# Reading the interface between a nanobody and an isomerase

The target is 5-carboxymethyl-2-hydroxymuconate isomerase from Gammaproteobacteria.

Target sequence: MPHCVIEYSRPLELTVSPEDLMESVYLGAVSSELFEEAAIKVRAIPYDHYRVTAGIESGMRFIHVTARILSGRNREQKRLLSSGLLKCLERFSLENVSLTVEVVDMDREVYAKTVVL

Starting nanobody, numbered sequentially along its chain: EVQLVESGGGVVQPGGSLRLSCAASGFTIRHHAMYWYRQAAGIERELIASIFGSSIINYVDSVKGRFTISRDNSENTMYLQMNSLRAEDTGLYYCARESLRIWEVVGGKYKPKKYWGQGTLVTVSS

Structure prediction before any mutation:
């Protein structure tokens, strides 16, 4: 049950839509083959205020993806997930941007969910 | 088993058109980045076009405006429409799928494994 949270610099919206970012991350999670397609949740939030130190007064921007997954995957599976999601972000061919991904375990035994229709 | 089968190559005159097809089996094409490469004699394979998701399409400059990548998800098939063909477009054309699950070292760099088709020959000559 992955929750993928995309945090990004607002100015990136001039060159890439949040919908495209979310689709890219969604498909990256699908193609990892770690999850049921219907279980993947994705959301994005822009930041108006940020500092990325790799930029030398250049206004470097960022995209950071946190993949929150139920515990039980080994370290190699998690590394392949983060590398694969990073590759999906790289496909936008953006310039002057820091791209990062982290994978975080959620404790399976205390995770709760329901659907209200 | 992942399989990719190219078709649609042939001999055409300069300025002509061809449509290449890449029939995929063993996976769902819309879930993966898909690529067209070409290889002229004595040269490494060159990436020419890619498609990922609904809207991420890239071309190298030499084919922009002449080639169009597309796919039909119901037929699990990717296409390359090639218009205004030139002699320099001659070569073997390959489709490829990238795996995000399997990574390998290629040329000293860690890269996702690619699955390749057999190639289809395009010859542009007068």
């Amino acid at each position: 049950m992955p929750h993928c949270v995309i945090e990004y610099s607002r100015p990136l919206e001039l060159t890439v839509s949040p919908e495209d970012l979310m689709e890219s991350v969604y498909l990256g999670a699908v193609s990892s083959e770690l999850f049921e397609e219907a279980a993947i949740k994705v959301r994005a939030i822009p930041y108006d205020h940020y500092r990325v130190t790799a930029g030398i007064e250049s206004g470097m921007r960022f995209i950071h993806v946190t993949a929150r997954i139920l515990s039980g995957r080994n370290r190699e599976q998690k590394r392949l997930l983060s590398s694969g999601l990073l590759k999906c972000l790289e496909r936008f061919s953006l310039e002057n941007v820091s791209l990062t991904v982290e994978v975080v375990d959620m404790d399976r035994e205390v995770y709760a969910k329901t659907v209200v229709l | 088993e992942v399989q990719l089968v190219e078709s649609g190559g042939g001999v055409v005159q300069p300025g002509g058109s061809l449509r290449l097809s890449c029939a995929a089996s063993g996976f769902t094409i819309r879930h993966h980045a898909m690529y067209w490469y070409r290889q002229a004699a004595g040269i490494e394979r060159e990436l020419i076009a890619s498609i990922f998701g609904s809207s991420i399409i890239n071309y190298v400059d030499s084919v922009k405006g002449r080639f169009t990548i597309s796919r039909d998800n119901s037929e699990n098939t990717m296409y390359l429409q090639m218009n205004s063909l030139r002699a320099e477009d001659t070569g073997l054309y390959y489709c490829a799928r990238e795996s995000l699950r399997i990574w390998e070292v290629v040329g000293g760099k860690y890269k996702p494994k690619k699955y390749w088709g057999q190639g289809t020959l395009v010859t542009v000559s007068s």

All structures and binding outcomes here are computed predictions, not measurements.

## 1. L100G/P112L

Does L100G/P112L reduce the binder's affinity? No, predicted affinity is about the same, so the start remains the working design. In CDR3, L100 rests against target G84 and K87, whereas glycine only grazes target S31 and S32. Position 112 skims target K87 either way, and binder A33 loses contact with target R91. The contacts do not explain why these losses cost so little.

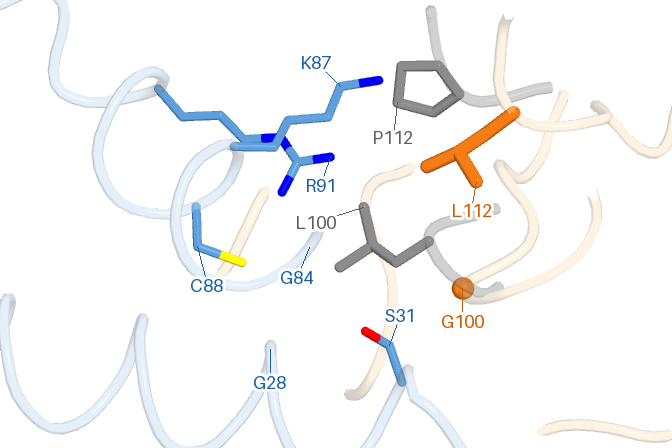
L100G/P112L near target S31, G84 and K87, with old side chains gray, new ones orange and target residues blue. Throughout, dashed lines are the polar contacts of just the one model drawn; the text counts only contacts that most of the models share.

## 2. I56E/N58Q

Would ordering I56E/N58Q give you a better binder? No, a far worse one is predicted, and it is set aside. In CDR2, I56 lies against target R91 and F92, while N58 brushes target R91 and S93. The variant has no reliable pose. A charge may suit the surface of F92 poorly, but either change could be responsible.

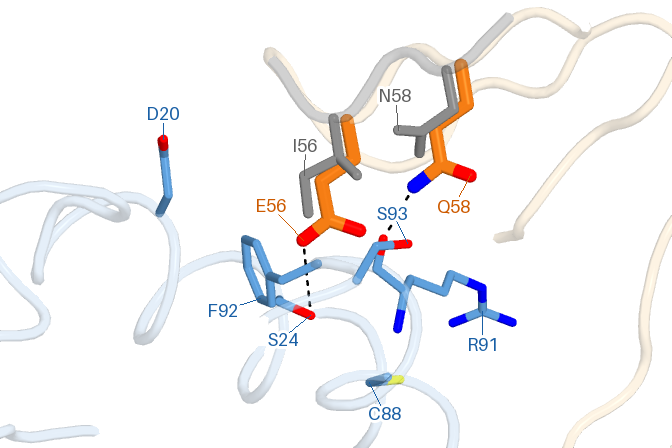
I56E/N58Q with target R91, F92 and S93.

## 3. H32E/G53W

Does H32E/G53W favor binding or disfavor it? It strongly disfavors predicted binding and is dropped. H32 in CDR1 contacts target S31, and G53 in CDR2 lightly touches target E23 and L27. The variant cannot be placed with confidence, so crowding by tryptophan and charge repulsion from glutamate are only possibilities.

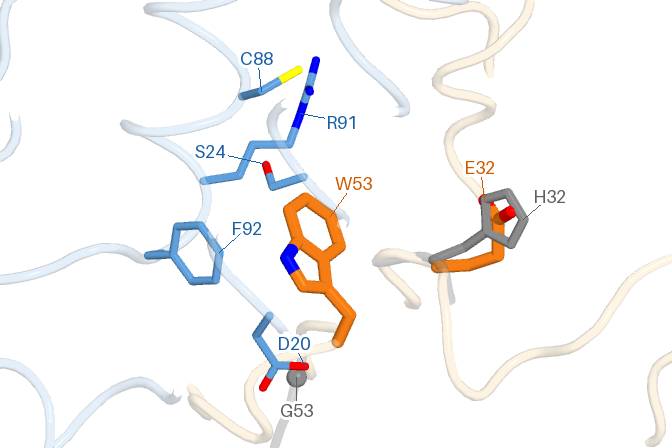
H32E/G53W with target D20, S24, C88, R91 and F92, the old binder laid onto the new pose.

## 4. H32F/R101Y

Does the H32F/R101Y variant bind more tightly than the working design? No, it is predicted to bind about as tightly and is not kept. F32 preserves the contact with target S31. In CDR3, Y101 trades a salt bridge to target E33 for a hydrogen bond to the backbone of target G28 and packing against S31, S32, L80, L81 and G84. Binder W103 loses target S83, so gains and losses may cancel.

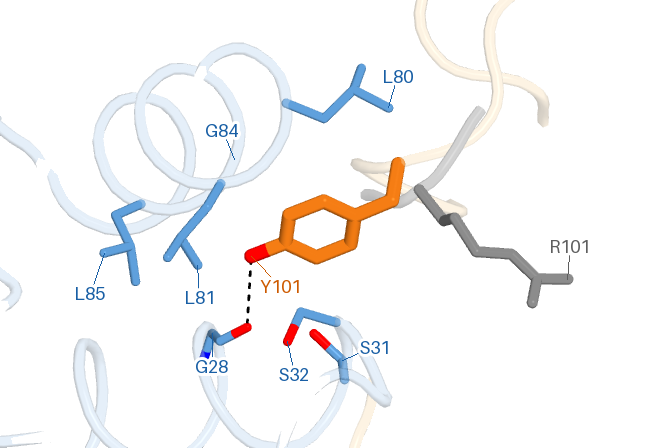
R101Y among target G28, S31, S32, L80, L81 and G84.

## 5. R101A/Y110L

How does R101A/Y110L affect recognition of the target? Predicted recognition improves greatly, and this becomes the working design. A101 still touches target E33, without the salt bridge. L110 grazes target L80, where tyrosine had no steady contact, and binder N58 gains a hydrogen bond to the backbone of target R91. Smaller side chains may let CDR3 settle better, though neither change can take sole credit.

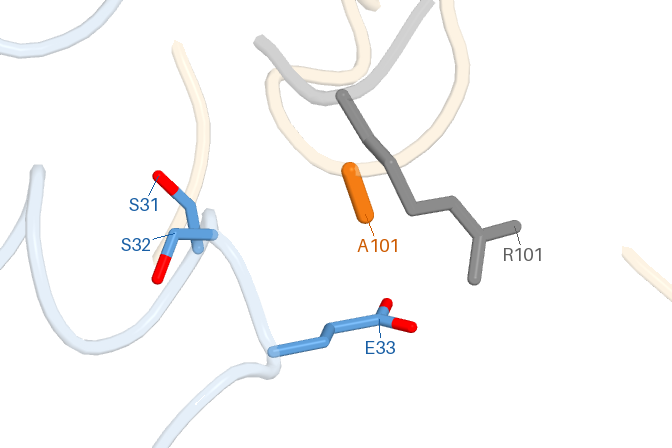
R101A beside target S31, S32 and E33.

## 6. L100F/L110P

Is the L100F/L110P variant a stronger binder than the working design? No, it is predicted to be far weaker, so both leucines stay. F100 adds target K87 and C88 to leucine's contacts with S31 and G84. However, P110 has no steady contact, and binder A33 loses target R91. The ring may crowd the interface, or proline may distort the loop.

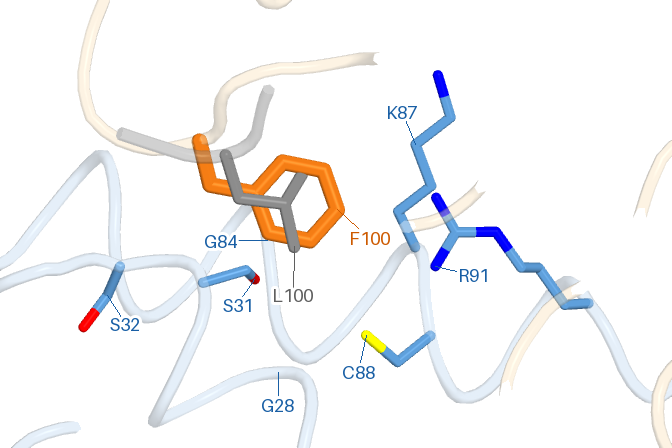
L100F with target S31, G84, K87 and C88.

## 7. I56Q/A101L

Does I56Q/A101L reduce affinity? Yes, predicted affinity falls sharply, and the pair is discarded. Q56 still meets target F92, and L101 reaches target S32 as well as E33, but binder N58 loses its bond to the backbone of target R91. Added polarity at 56 or bulk at 101 could be shifting the fit.

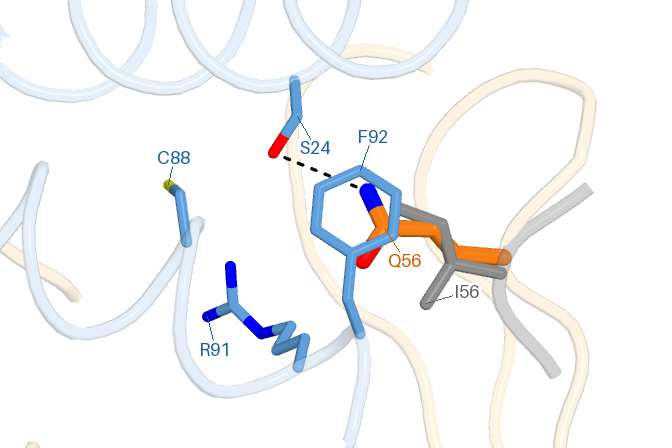
I56Q near target S24, C88, R91 and F92.

## 8. F52E/G53N

Would F52E/G53N give you a better binder than you have now? No, the prediction is far worse, and the working design stands. F52 in CDR2 spans two helical stretches of the target, touching S24, L27, C88 and R91, while G53 skims target E23 and L27. No dependable pose emerges for the variant. Replacing that central ring with a charge is a plausible cause, though asparagine may contribute.

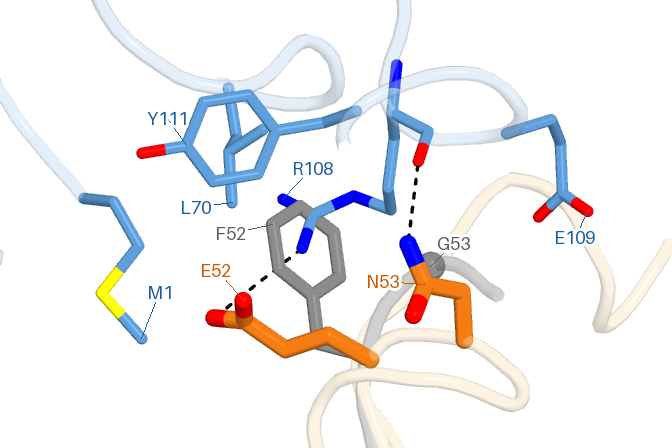
F52E/G53N with target M1, L70, R108, E109 and Y111, the old binder laid onto the new pose.

## 9. S55K

Does S55K favor binding or disfavor it? Neither, the prediction suggests, so serine stays. This CDR2 residue hydrogen-bonds to target D20, whereas lysine simply lies against it. Opposite charges need not form a salt bridge, and here the new packing may just offset the lost bond.

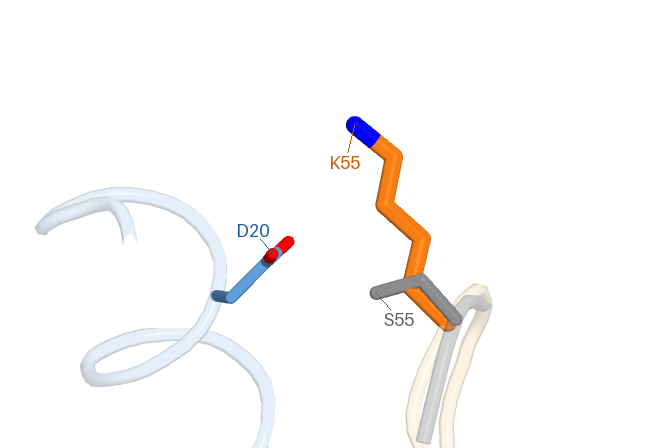
S55K beside target D20.

## 10. H32Y/N58K

Does the H32Y/N58K variant bind more tightly than the working design? Yes, tighter binding is predicted, and both changes are carried forward. Y32 keeps target S31 and adds a hydrogen bond to E33. K58 retains the bond to the backbone of target R91 and adds one to S93. Binder R97 also gains a salt bridge to target E33, while binder A33 loses target R91. Longer polar side chains seem to reach more partners, though their shares of the gain are unknown.

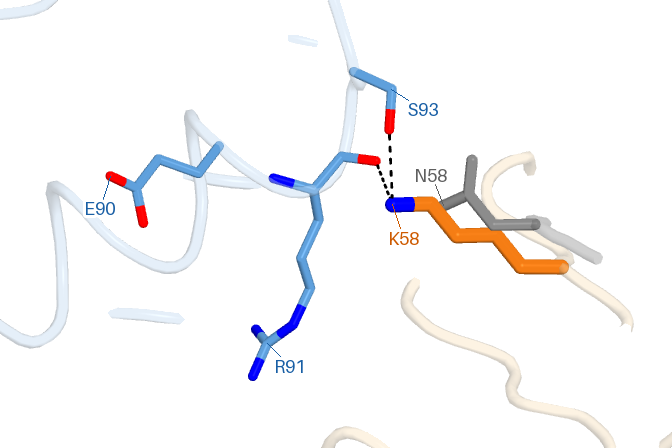
N58K with target E90, R91 and S93.

## 11. Y35R/S99Y

What does Y35R/S99Y do to recognition? Predicted recognition suffers badly, and neither change is kept. Y35 in CDR1 only brushes target R91, as S99 in CDR3 does target E33, yet the variant has no trustworthy pose. Arginine might repel target R91, or the new tyrosine might disturb CDR3.

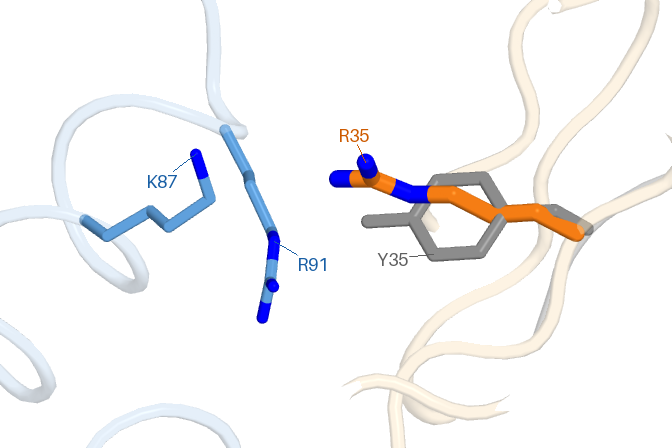
Y35R near target K87 and R91.

## 12. Y35F/S99I

Is the Y35F/S99I variant stronger than the working design? No, it is predicted to be weaker and is left behind. F35 still grazes target R91, but I99 makes no lasting contact. Binder E98 loses its packing and salt bridge with target K87, and binder A101 loses target E33. One or both changed positions may help orient their neighbors.

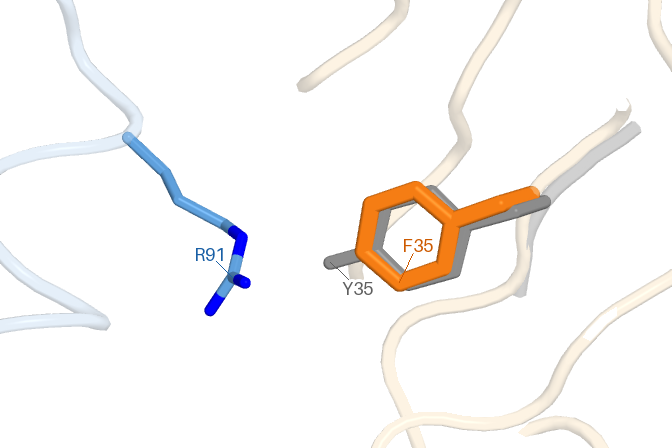
Y35F beside target R91.

## 13. E98Y/L100F

Does E98Y/L100F lower affinity? Yes, predicted affinity drops steeply, so the working design is unchanged. E98 in CDR3 forms salt bridges with target K87 and R91, and L100 sits against target S31 and G84. The variant's pose is uncertain. Tyrosine cannot supply those bridges, but L100F also appears in the much weaker variant 6, so the cause may be shared.

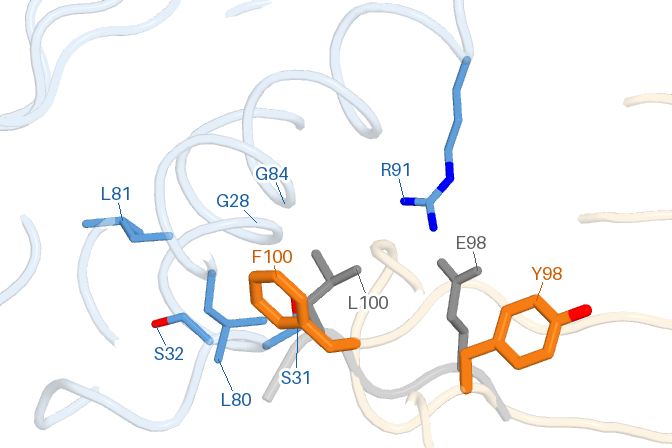
E98Y/L100F with target S31, G84 and R91.

## 14. K58Q/W103M

Would ordering K58Q/W103M get you a better binder? No, a far worse one is expected, and it is not adopted. Q58 keeps both hydrogen bonds, to target S93 and the R91 backbone. In CDR3, W103 covers target L80, S83 and G84, whereas methionine reaches only L80. Binder P112 also loses target K87. This points toward the missing broad ring, although the lost lysine charge may matter too.

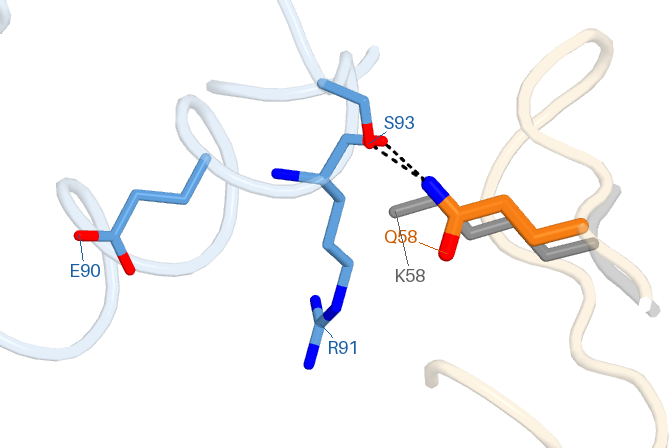
K58Q with target E90, R91 and S93.

## 15. A101N

Does A101N favor binding or disfavor it? It disfavors modelled binding, so alanine stays. Asparagine replaces packing against target E33 with a hydrogen bond, but binder L100 loses target S31. The new bond may come at the expense of the loop's fit.

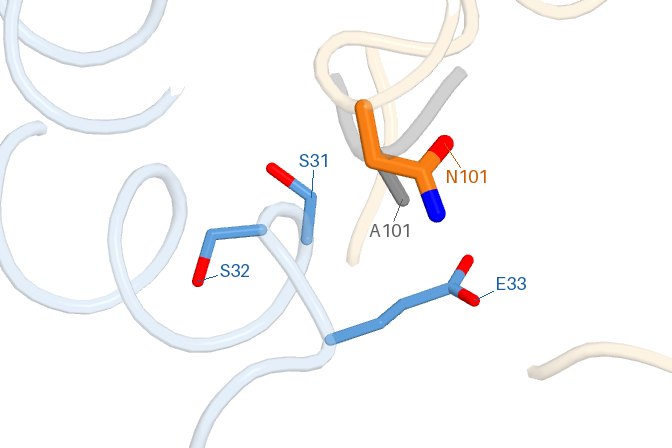
A101N beside target S31, S32 and E33.

## 16. Y32L

Does the Y32L variant bind more tightly than the working design? No, it is predicted to bind far less tightly, and tyrosine is retained. Leucine cannot hydrogen-bond to target E33 and hardly reaches S31. Binder K58 loses both its bonds, binder I56 exchanges target R91 for D20, and binder H31 picks up target L27. Such widespread shifts suggest that Y32 helps set the binder's orientation.

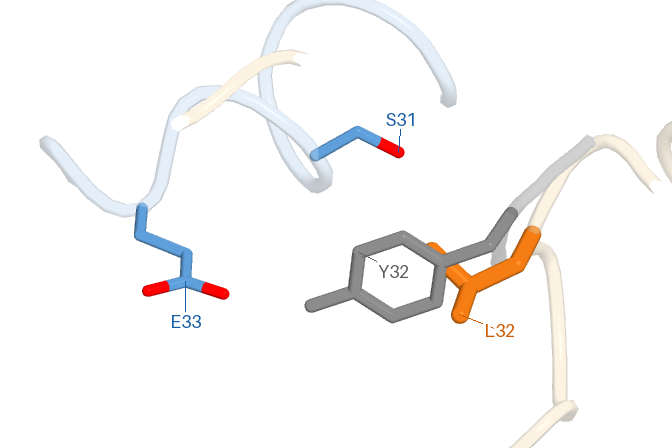
Y32L with target S31 and E33.

## 17. R30Y

Is the R30Y variant a stronger binder than the working design? Yes, it is predicted to be stronger, and the change is kept. In CDR1, R30 forms a salt bridge with target E37. Tyrosine instead hydrogen-bonds to target E23 and rests against L27. A ring tipped with a hydroxyl seems well suited to this helix, where acidic and hydrophobic residues lie a turn apart.

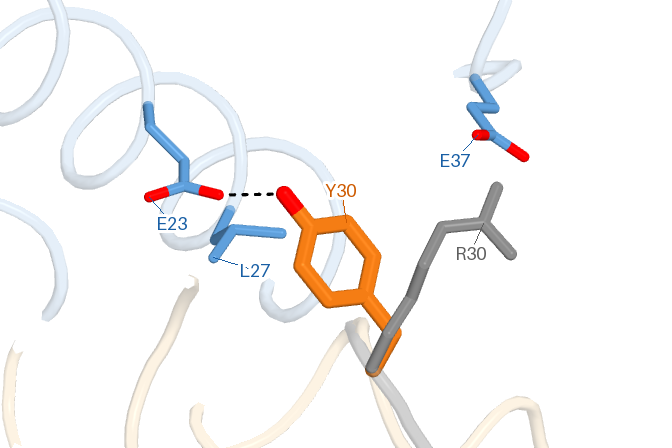
R30Y with target E23, L27 and E37.

## What the target wants

The best design in the series carries R30Y/H32Y/N58K/R101A/Y110L. It has a confidently modelled interface and is predicted to bind far better than the start.

Final sequence: EVQLVESGGGVVQPGGSLRLSCAASGFTIYHYAMYWYRQAAGIERELIASIFGSSIIKYVDSVKGRFTISRDNSENTMYLQMNSLRAEDTGLYYCARESLAIWEVVGGKLKPKKYWGQGTLVTVSS

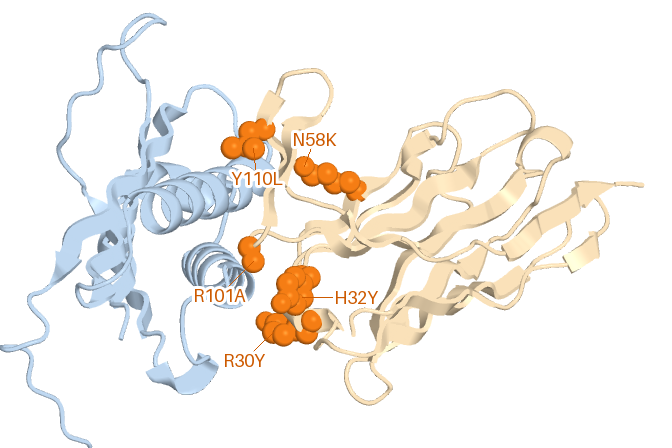
The final complex, with the target pale blue, the binder pale orange and side chains that differ from the start as orange spheres.

The predictions favor aromatic and hydrophobic side chains against the target's helices: binder Y30 on L27, F52 between L27 and C88, I56 on F92, and W103 across L80, S83 and G84. Support for the last three comes from contacts and paired changes only.

Around these, they favor well-placed polar groups. Binder Y32 bonds to target E33, Y30 and S54 to target E23, and K58 to target S93 and the R91 backbone, while acidic E98 pairs with target K87 and R91. Binder position 55 accepts serine or lysine, and alanine fares better than asparagine at 101.

The predictions argue against leucine at binder position 32. Less certainly, because the changes come in pairs, they discourage acids at 52 or 56, larger residues at 53, 99 or 100, and loss of the charge at 98. Extra contacts alone do not ensure better predicted binding, so check what each change costs its neighbors.